Researcher: The target is thioredoxin: MKPVNVTDANFQAEVLNSDLPVLVDFWAAWCGPCRMMGPVIDEIAGEYEGKLKVCKMNVDENPNTPTKYGIMSIPTLILFKDGAPVKKLIGFRPKNDIIAELGI

The starting antibody Fv is: VH: EVQLVESGGGLVKPGGSLRLSCAASGFTFKDVPMHWVRQTPEKRLEWVATITPSSSRTYFPDSVKGRFTISRDNAKNSLYLQMNSLRAEDTAVYYCARHAPIDDDDYGSGIDVWGQGTTVTVSS VL: DIVMTQTPLSLSVTPGQPASISCKSSQRLPSYKGITFLNWYLQKPGQSPQLLIYYASNRFSGVPDRFSGSGSGTDFTLKISRVEAEDVGVYYCMQSTNTLLTFGGGTKVEIK

Computed backbone of the complex, before any changes:
């Protein structure tokens, strides 16, 4: 399972209305730490299939949602449950750190 | 050859405003993020602003947020810093700085090229 | 914000002797596949800073092999195996784990 690309237009449906917890990776192509975290997010998406929905949002292409959730630096991960943000991790993390910090 | 040349520094009273410019050459300016970094009289380096390649987002530390704005004109290969409500602690040499371009073996390791700097003095 | 603390603030070195500069971060800087987003810069007298080491240990193009960077987690070190007159200046570490960049306070290196 690969991460789902989400946009300002589909964020409500894909993230906020999801029956699963959703991990959203806020990133940009020019951001080195973001690019390095990409494969880590891909691994989590595969490992947690059926338990966690993993999404990615390009902040250069989608200005509204990152502003709404106070994304002031990238990379940033937000874990959503039942339509609400429950955990926020700022900065690059290897896989095991993400798992431990999110409690997943 | 990559070159970044700042201008617009000077003496300004507290509460005043100043606009800095940076002329870039020798690389594809529109493809990379750009930064402003200042060096205080105590020789401390402080990052003060970042702008994305398309100007879609800007980033600032709390110390200048709301007072400084950053902009770019990709057609003119120019970067700008508008500084408002200046304070004595804003006195510094201001550097234009390039974020390292991304390629297969370099993920943009931060700042790789600095300009020569322009001096801003905030004094009554 | 991640606070970067450098020690010593200054050091006076006899030519040909080694030097060592410490940079400590207030939070762990994670690494992945040997990469940690920590850079070292040298600002020679009257010049702008210039990139010396990136990814904690990679020498930038043209940097002599007497410079080496190491470290992980919160503790990073820049070493100069034999200090030369041209190495005089202020050394800074910087982290770029995210888009909020922070620098160490600087270490001035002088020749005795």

Modeller: All structures and binding outcomes here are computational estimates, and none has been measured.

Researcher: Numbering each chain sequentially, the first round is heavy S56H/Y107H. Heavy S56 hydrogen-bonds to target D60, while heavy Y107 lies against target G32, R35 and M36, bonding to G32 backbone to backbone. What happens?

Modeller: The design ranks worse than the start. Heavy H56 reaches target P63 and the D60 backbone, but heavy H107 has no steady contact. Light T99 also loses its hydrogen bonds to target I74, so the cost may lie away from the replacements.

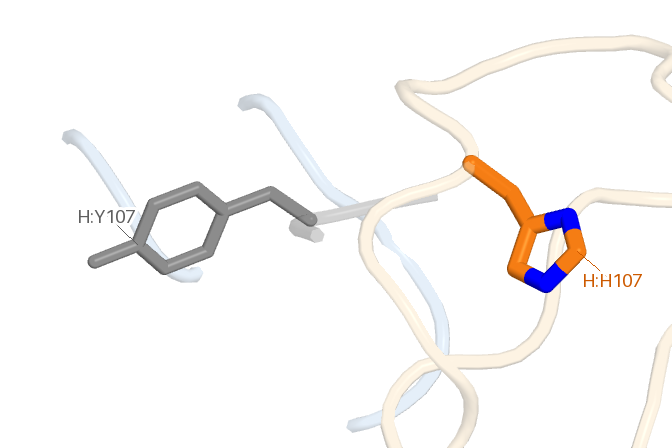
Heavy Y107H, with the old binder overlaid on the new pose, has the old side chain gray and the new orange; target residues, otherwise blue, are too distant to appear. Only one of the repeated predictions is pictured each time, with dashes for its possible hydrogen bonds; the description keeps to bonds found in a majority of the models.

Researcher: Next is heavy P33F with light Y32L/S96V/N98T. Heavy P33 touches target W30, and light Y32 touches target M36, V40 and F92. Light S96 and N98 only graze the target.

Modeller: Predicted affinity decreases sharply, and no reliable pose emerges. Crowding at target W30 or losing the tyrosine ring could contribute, but the replacements cannot be separated.

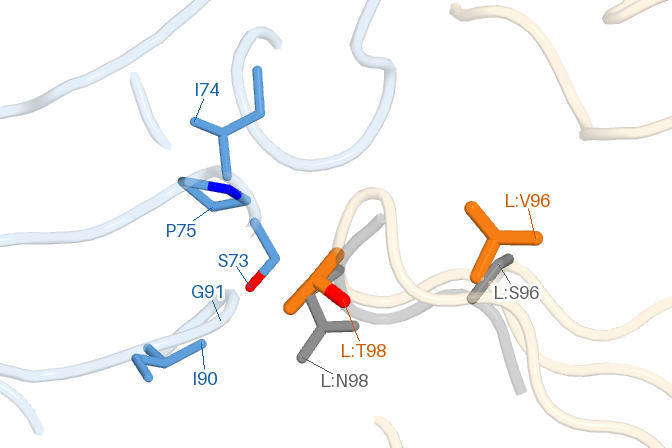
Light N98T/S96V is shown with target S73, I74, P75, I90 and G91.

Researcher: What about heavy S56D/Y59R/Y107G with light Y32V? This revisits three positions and adds heavy Y59, which rests on target M72 and S73.

Modeller: It ranks far worse, again without a dependable pose. Removing three aromatic rings and placing a negative charge near target D60 are both plausible costs.

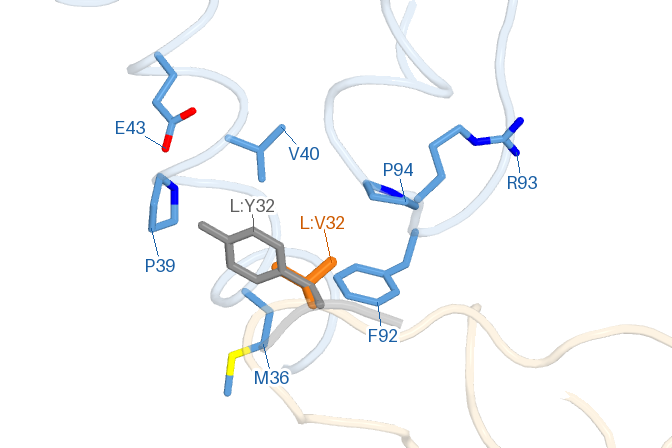
Light Y32V appears with target residues including M36, V40 and F92.

Researcher: And light F37I/T97F? Light F37 covers target G32, P33 and M36, and light T97 meets target G91.

Modeller: That ranks worse. Light I37 keeps the same partners and light F97 adds target F92, yet light T99 loses its bonds to target I74. The new shapes may push that light loop out of alignment.

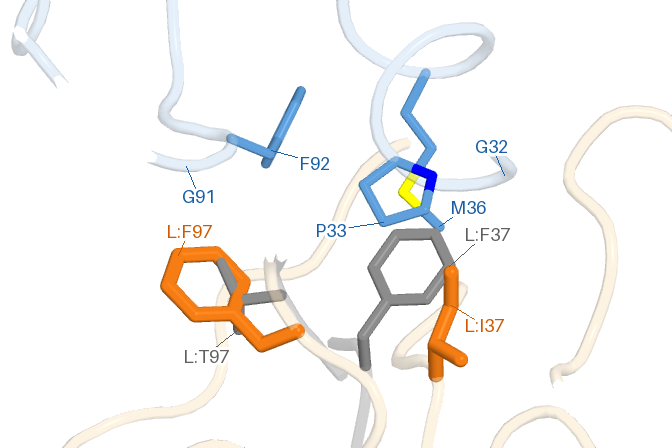
Light F37I/T97F is drawn with target G32, P33, M36, G91 and F92.

Researcher: Light T97L/N98Q changes that contact with target G91, plus a neighbour that skims target S73 and I90, among others. How does it fare?

Modeller: Predicted affinity increases, making this the running best. Light L97 contacts target G91 and F92 and forms a backbone hydrogen bond with F92. Light Q98 touches target I90 and bonds to target S73, as does the light L100 backbone. Leucine's nonpolar surface and glutamine's longer reach probably seat the loop better, though they share the credit.

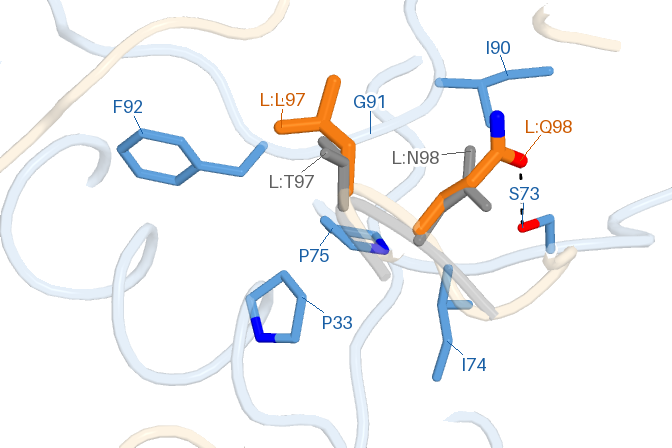
Light T97L/N98Q is shown with target residues including S73, I90, G91 and F92.

Researcher: On that design comes heavy I102W with light Q98K. Heavy I102 lies against target W30 and R35, and light Q98 has its bond to target S73.

Modeller: The pair ranks far worse. Heavy W102 adds target A29, but light K98 loses the bond, and backbone pairing breaks at target F92 and I74. Either added bulk or added charge could displace the light loop.

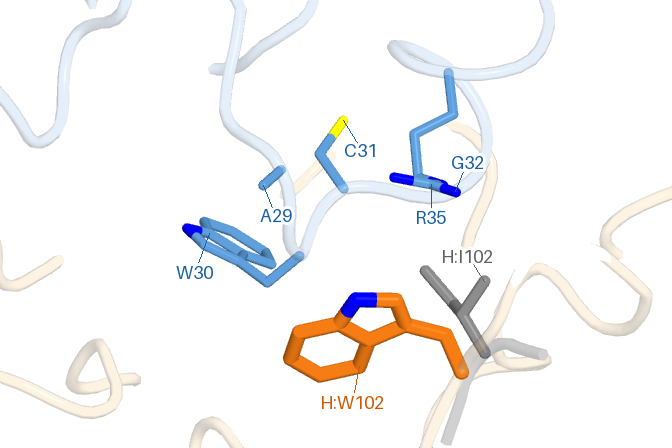
Heavy I102W appears with target A29, W30, C31, G32 and R35.

Researcher: Next, heavy R57V with light R28K/Q98R/L100H. Heavy R57 touches target V59 and bonds to the I71 backbone, light R28 makes a salt bridge with target D97, and light Q98 and L100 bond to target S73.

Modeller: There is a large decrease in predicted affinity. Those polar links all disappear. Light R98 bonds to the target I90 backbone but sits near target R93, where like charges probably repel.

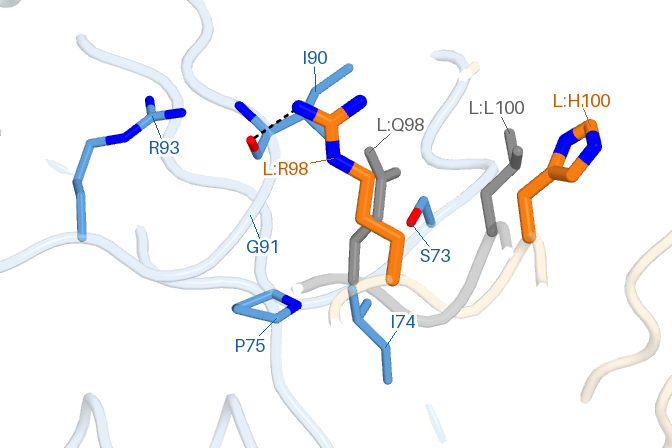
Light Q98R/L100H is drawn with target residues including S73, I90 and R93.

Researcher: What does light Y32F/T99Y do? Light Y32 sits on the patch around target M36, while light T99 touches target W30 and hydrogen-bonds to S73 and I74.

Modeller: It ranks far worse. Light F32 loses target V40, light Y99 loses target I74, and light L97 no longer pairs with target F92. Tyrosine is probably too large for threonine's place against the target backbone.

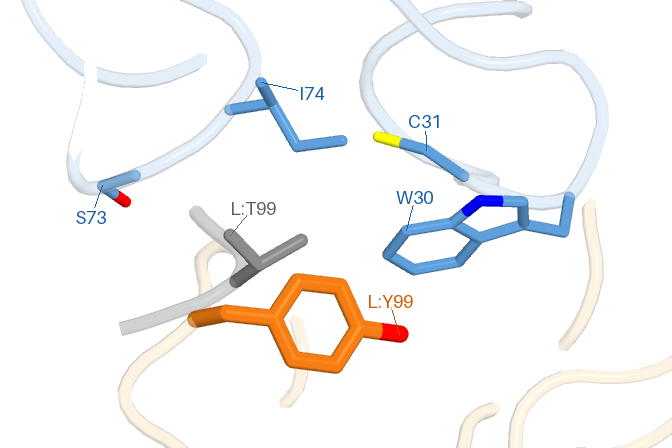
Light T99Y is shown with target W30, C31, S73 and I74.

Researcher: And light P30Q/I35L, where the old residues touch target P94 and M36, respectively?

Modeller: Predicted affinity decreases greatly. Light Q30 adds contacts, including a hydrogen bond to target D97, and light L35 keeps target M36, though heavy Y107 leaves target G32. The contacts don't explain so large a drop; proline's rigidity may matter.

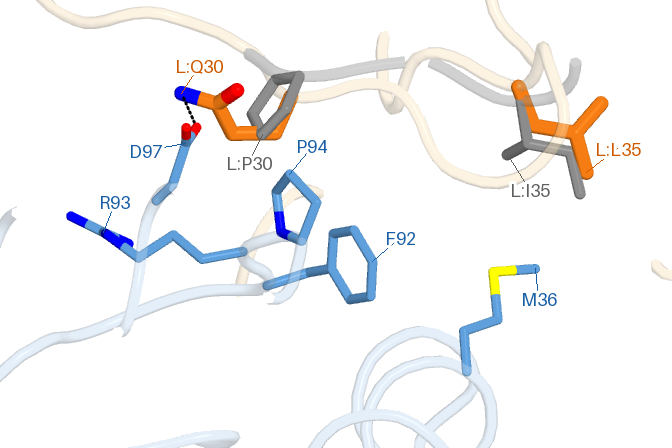
Light P30Q/I35L appears with target M36, F92, R93, P94 and D97.

Researcher: Now heavy T52F with light Q98F/T99N. Heavy T52 touches target W30, and the light pair supplies bonds to target S73 and I74.

Modeller: This round ranks far worse. Heavy F52 reaches target W30 and I74, but light F98 hardly makes contact, and light N99 bonds to target S73 while losing I74. Disrupting that polar network is a likely cause.

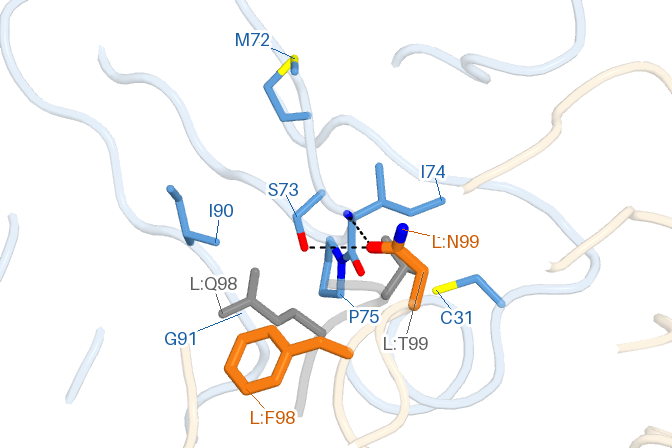
Light Q98F/T99N is drawn with target residues including S73, I74 and I90.

Researcher: How about heavy S56T/D103S/Y107F with light L100Y? Heavy S56 bonds to target D60, heavy D103 has no steady partner, heavy Y107 covers target G32, R35 and M36, and light L100 bonds to target S73.

Modeller: Predicted affinity decreases. Heavy T56 loses its hydrogen bond, heavy S103 grazes target R35, and heavy F107 loses target M36. Light Y100 keeps the backbone bond. These modest changes point to no single cause.

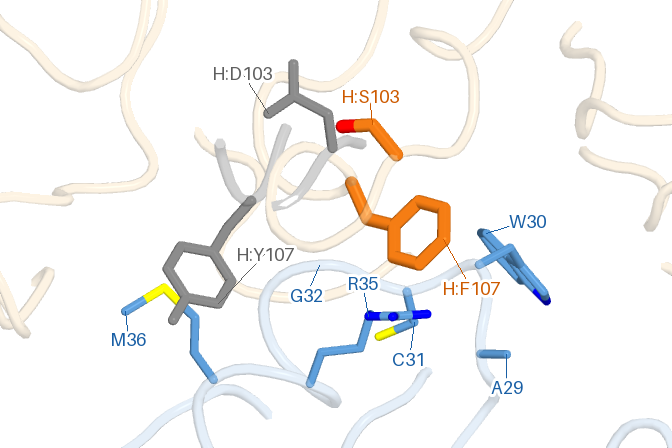
Heavy D103S/Y107F is shown with target residues including G32, R35 and M36.

Researcher: Then comes heavy P33V/T52V/D106P/Y107L. Heavy P33 and T52 touch target W30, heavy D106 has no stable contact, and heavy Y107 lies on the same helix as before.

Modeller: It ranks better and becomes the running best. Both valines contact target W30, as heavy H99 now does, and heavy V52 adds target D60. Heavy P106 and L107 have no steady partners, and heavy S56 shifts its bond to the target D60 backbone. Compact nonpolar packing around the tryptophan may explain the gain; the tyrosine's contacts appear dispensable.

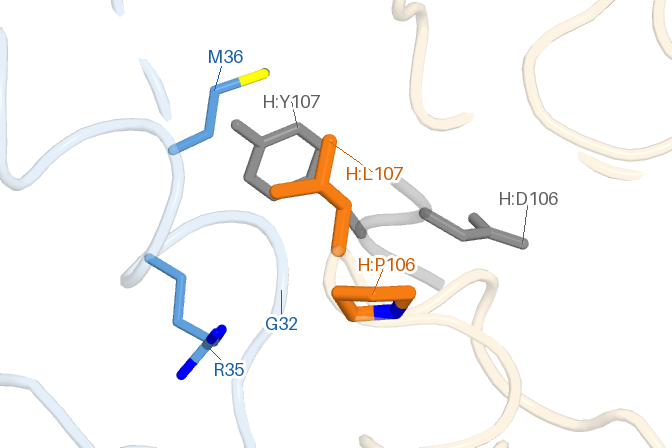
Heavy D106P/Y107L appears with target G32, R35 and M36.

Researcher: What follows from heavy H99Q with light T36S? Heavy H99 has that contact with target W30, while light T36 has no lasting contact.

Modeller: The design ranks far worse. Heavy Q99 trades packing on target W30 for a bond to its backbone, and heavy S56 loses its bond to target D60. A flexible polar side chain may cover the tryptophan poorly, though light S36 could also contribute.

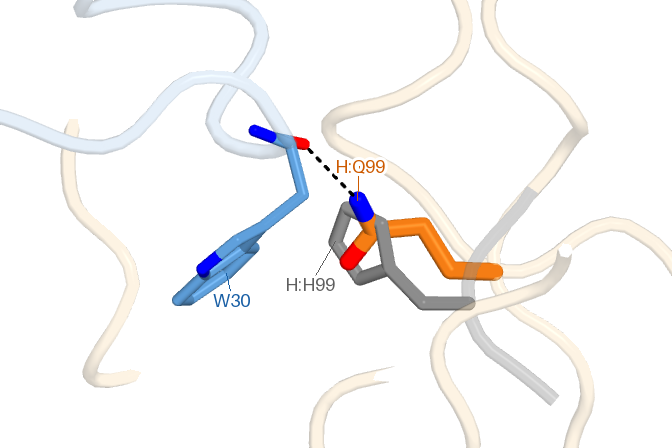
Heavy H99Q is drawn with target W30.

Researcher: Next is heavy P53T/P106V with light S31L. None of these positions currently touches the target steadily.

Modeller: Predicted affinity increases, and all three are carried into the running best. The new residues make no steady contacts either, so contacts don't explain it. Loop shape or flexibility might.

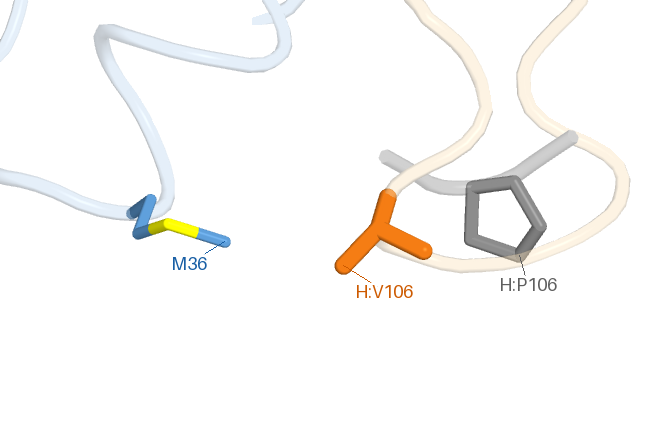
Heavy P106V is shown with target M36, the old binder overlaid on the new pose.

Researcher: And heavy I102Y with light F37L/L97Y? Heavy I102 meets target W30 and R35, light F37 spans target G32, P33, M36 and F92, and light L97 rests on target G91 and F92.

Modeller: That ranks worse. Heavy Y102 adds target A29, but light L37 loses target G32 and F92. Light Y97 keeps its backbone bond while losing target G91. Poorer coverage by the light chain may outweigh the addition.

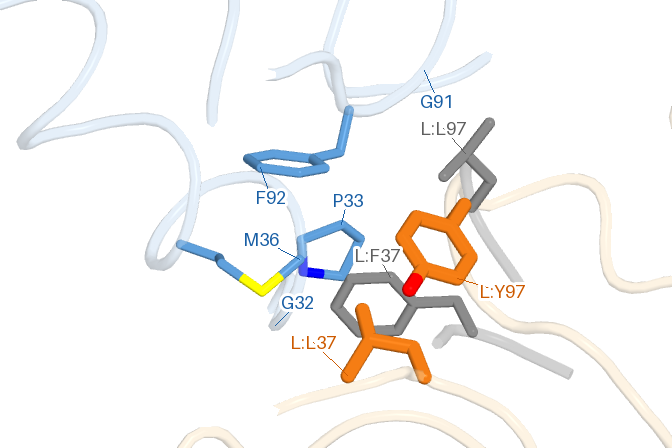
Light F37L/L97Y appears with target G32, P33, M36, G91 and F92.

Researcher: What about heavy T50W/H99L? Heavy T50 only brushes target W30, whereas heavy H99 presses against it.

Modeller: Predicted affinity is about unchanged, so the running best stays. Heavy L99 still packs against target W30, suggesting that packing matters more than histidine itself. Heavy W50 skims target W30 and M72, and heavy R57 loses its bond to target I71, so gains and losses could be cancelling.

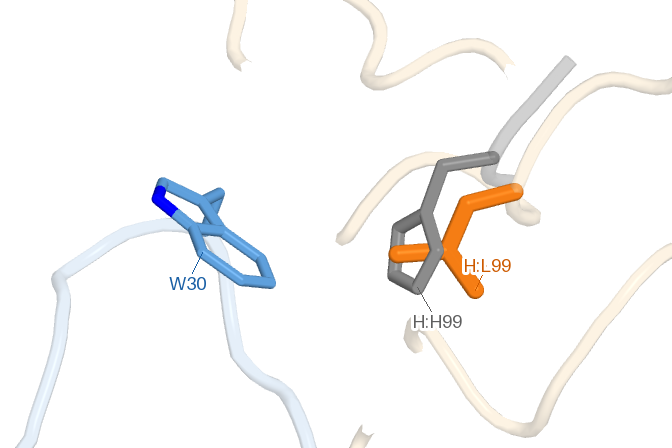
Heavy H99L is drawn with target W30.

Researcher: Now heavy Y59F/S109A with light F37V/T99Q. Heavy Y59 touches target W30 and M72, and heavy S109 has no steady partner. Light F37 covers the patch around target M36, and light T99 bonds to target S73 and I74.

Modeller: It ranks far worse, with no trustworthy pose to inspect. Earlier losses involving light F37 and T99 make those replacements plausible causes, though neither is ever changed alone.

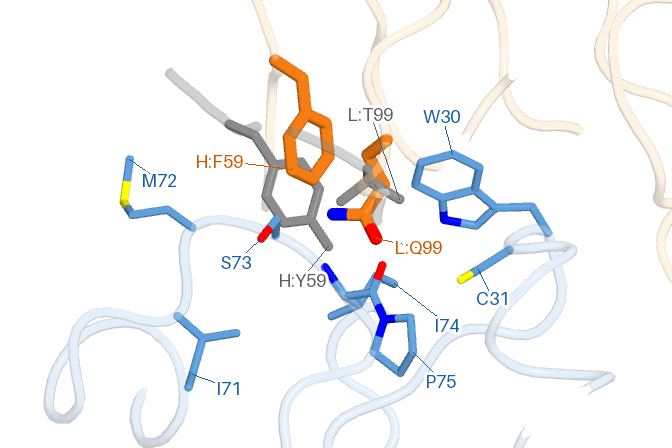
Light T99Q and heavy Y59F are shown with target residues including W30, M72, S73 and I74.

Researcher: Which design is best overall?

Modeller: The one carrying heavy P33V/T52V/P53T/D106V/Y107L and light S31L/T97L/N98Q. It ranks far better than the start and has a confidently predicted interface: VH: EVQLVESGGGLVKPGGSLRLSCAASGFTFKDVVMHWVRQTPEKRLEWVATIVTSSSRTYFPDSVKGRFTISRDNAKNSLYLQMNSLRAEDTAVYYCARHAPIDDDVLGSGIDVWGQGTTVTVSS VL: DIVMTQTPLSLSVTPGQPASISCKSSQRLPLYKGITFLNWYLQKPGQSPQLLIYYASNRFSGVPDRFSGSGSGTDFTLKISRVEAEDVGVYYCMQSLQTLLTFGGGTKVEIK

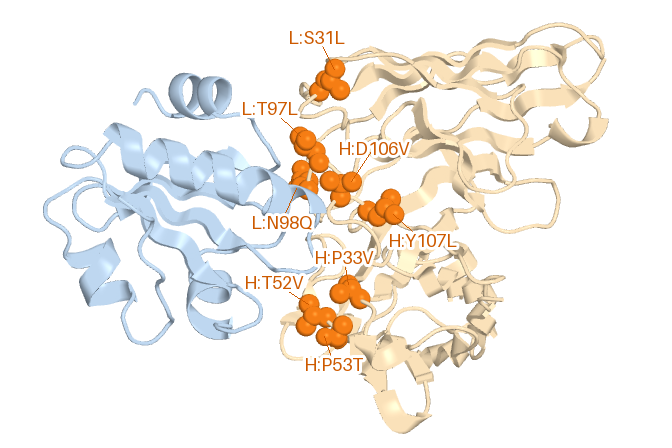
The final complex has the target pale blue, the binder pale orange, and side chains that differ from the start as orange spheres.

Researcher: What does this target want from a binder?

Modeller: The predictions favor a light loop hydrogen-bonded to target S73 and the I74 and F92 backbones, with aliphatic light L97, neutral polar light Q98 and small light T99. Around target W30, they favor compact nonpolar heavy V33, V52 and I102, plus histidine or possibly leucine at heavy 99. Aromatic light Y32 and F37 cover target M36 and F92, while light R28 pairs with target D97 and heavy R57 bonds to the target backbone.

Because replacements come in groups, these preferences are inferences. The predictions argue against positive charge at light 98, aromatic rings at light 97 to 99 or heavy 102, shrinking light Y32 or F37, and replacing light P30. Above all, they discourage adding contacts at the expense of the light loop's backbone hydrogen bonds.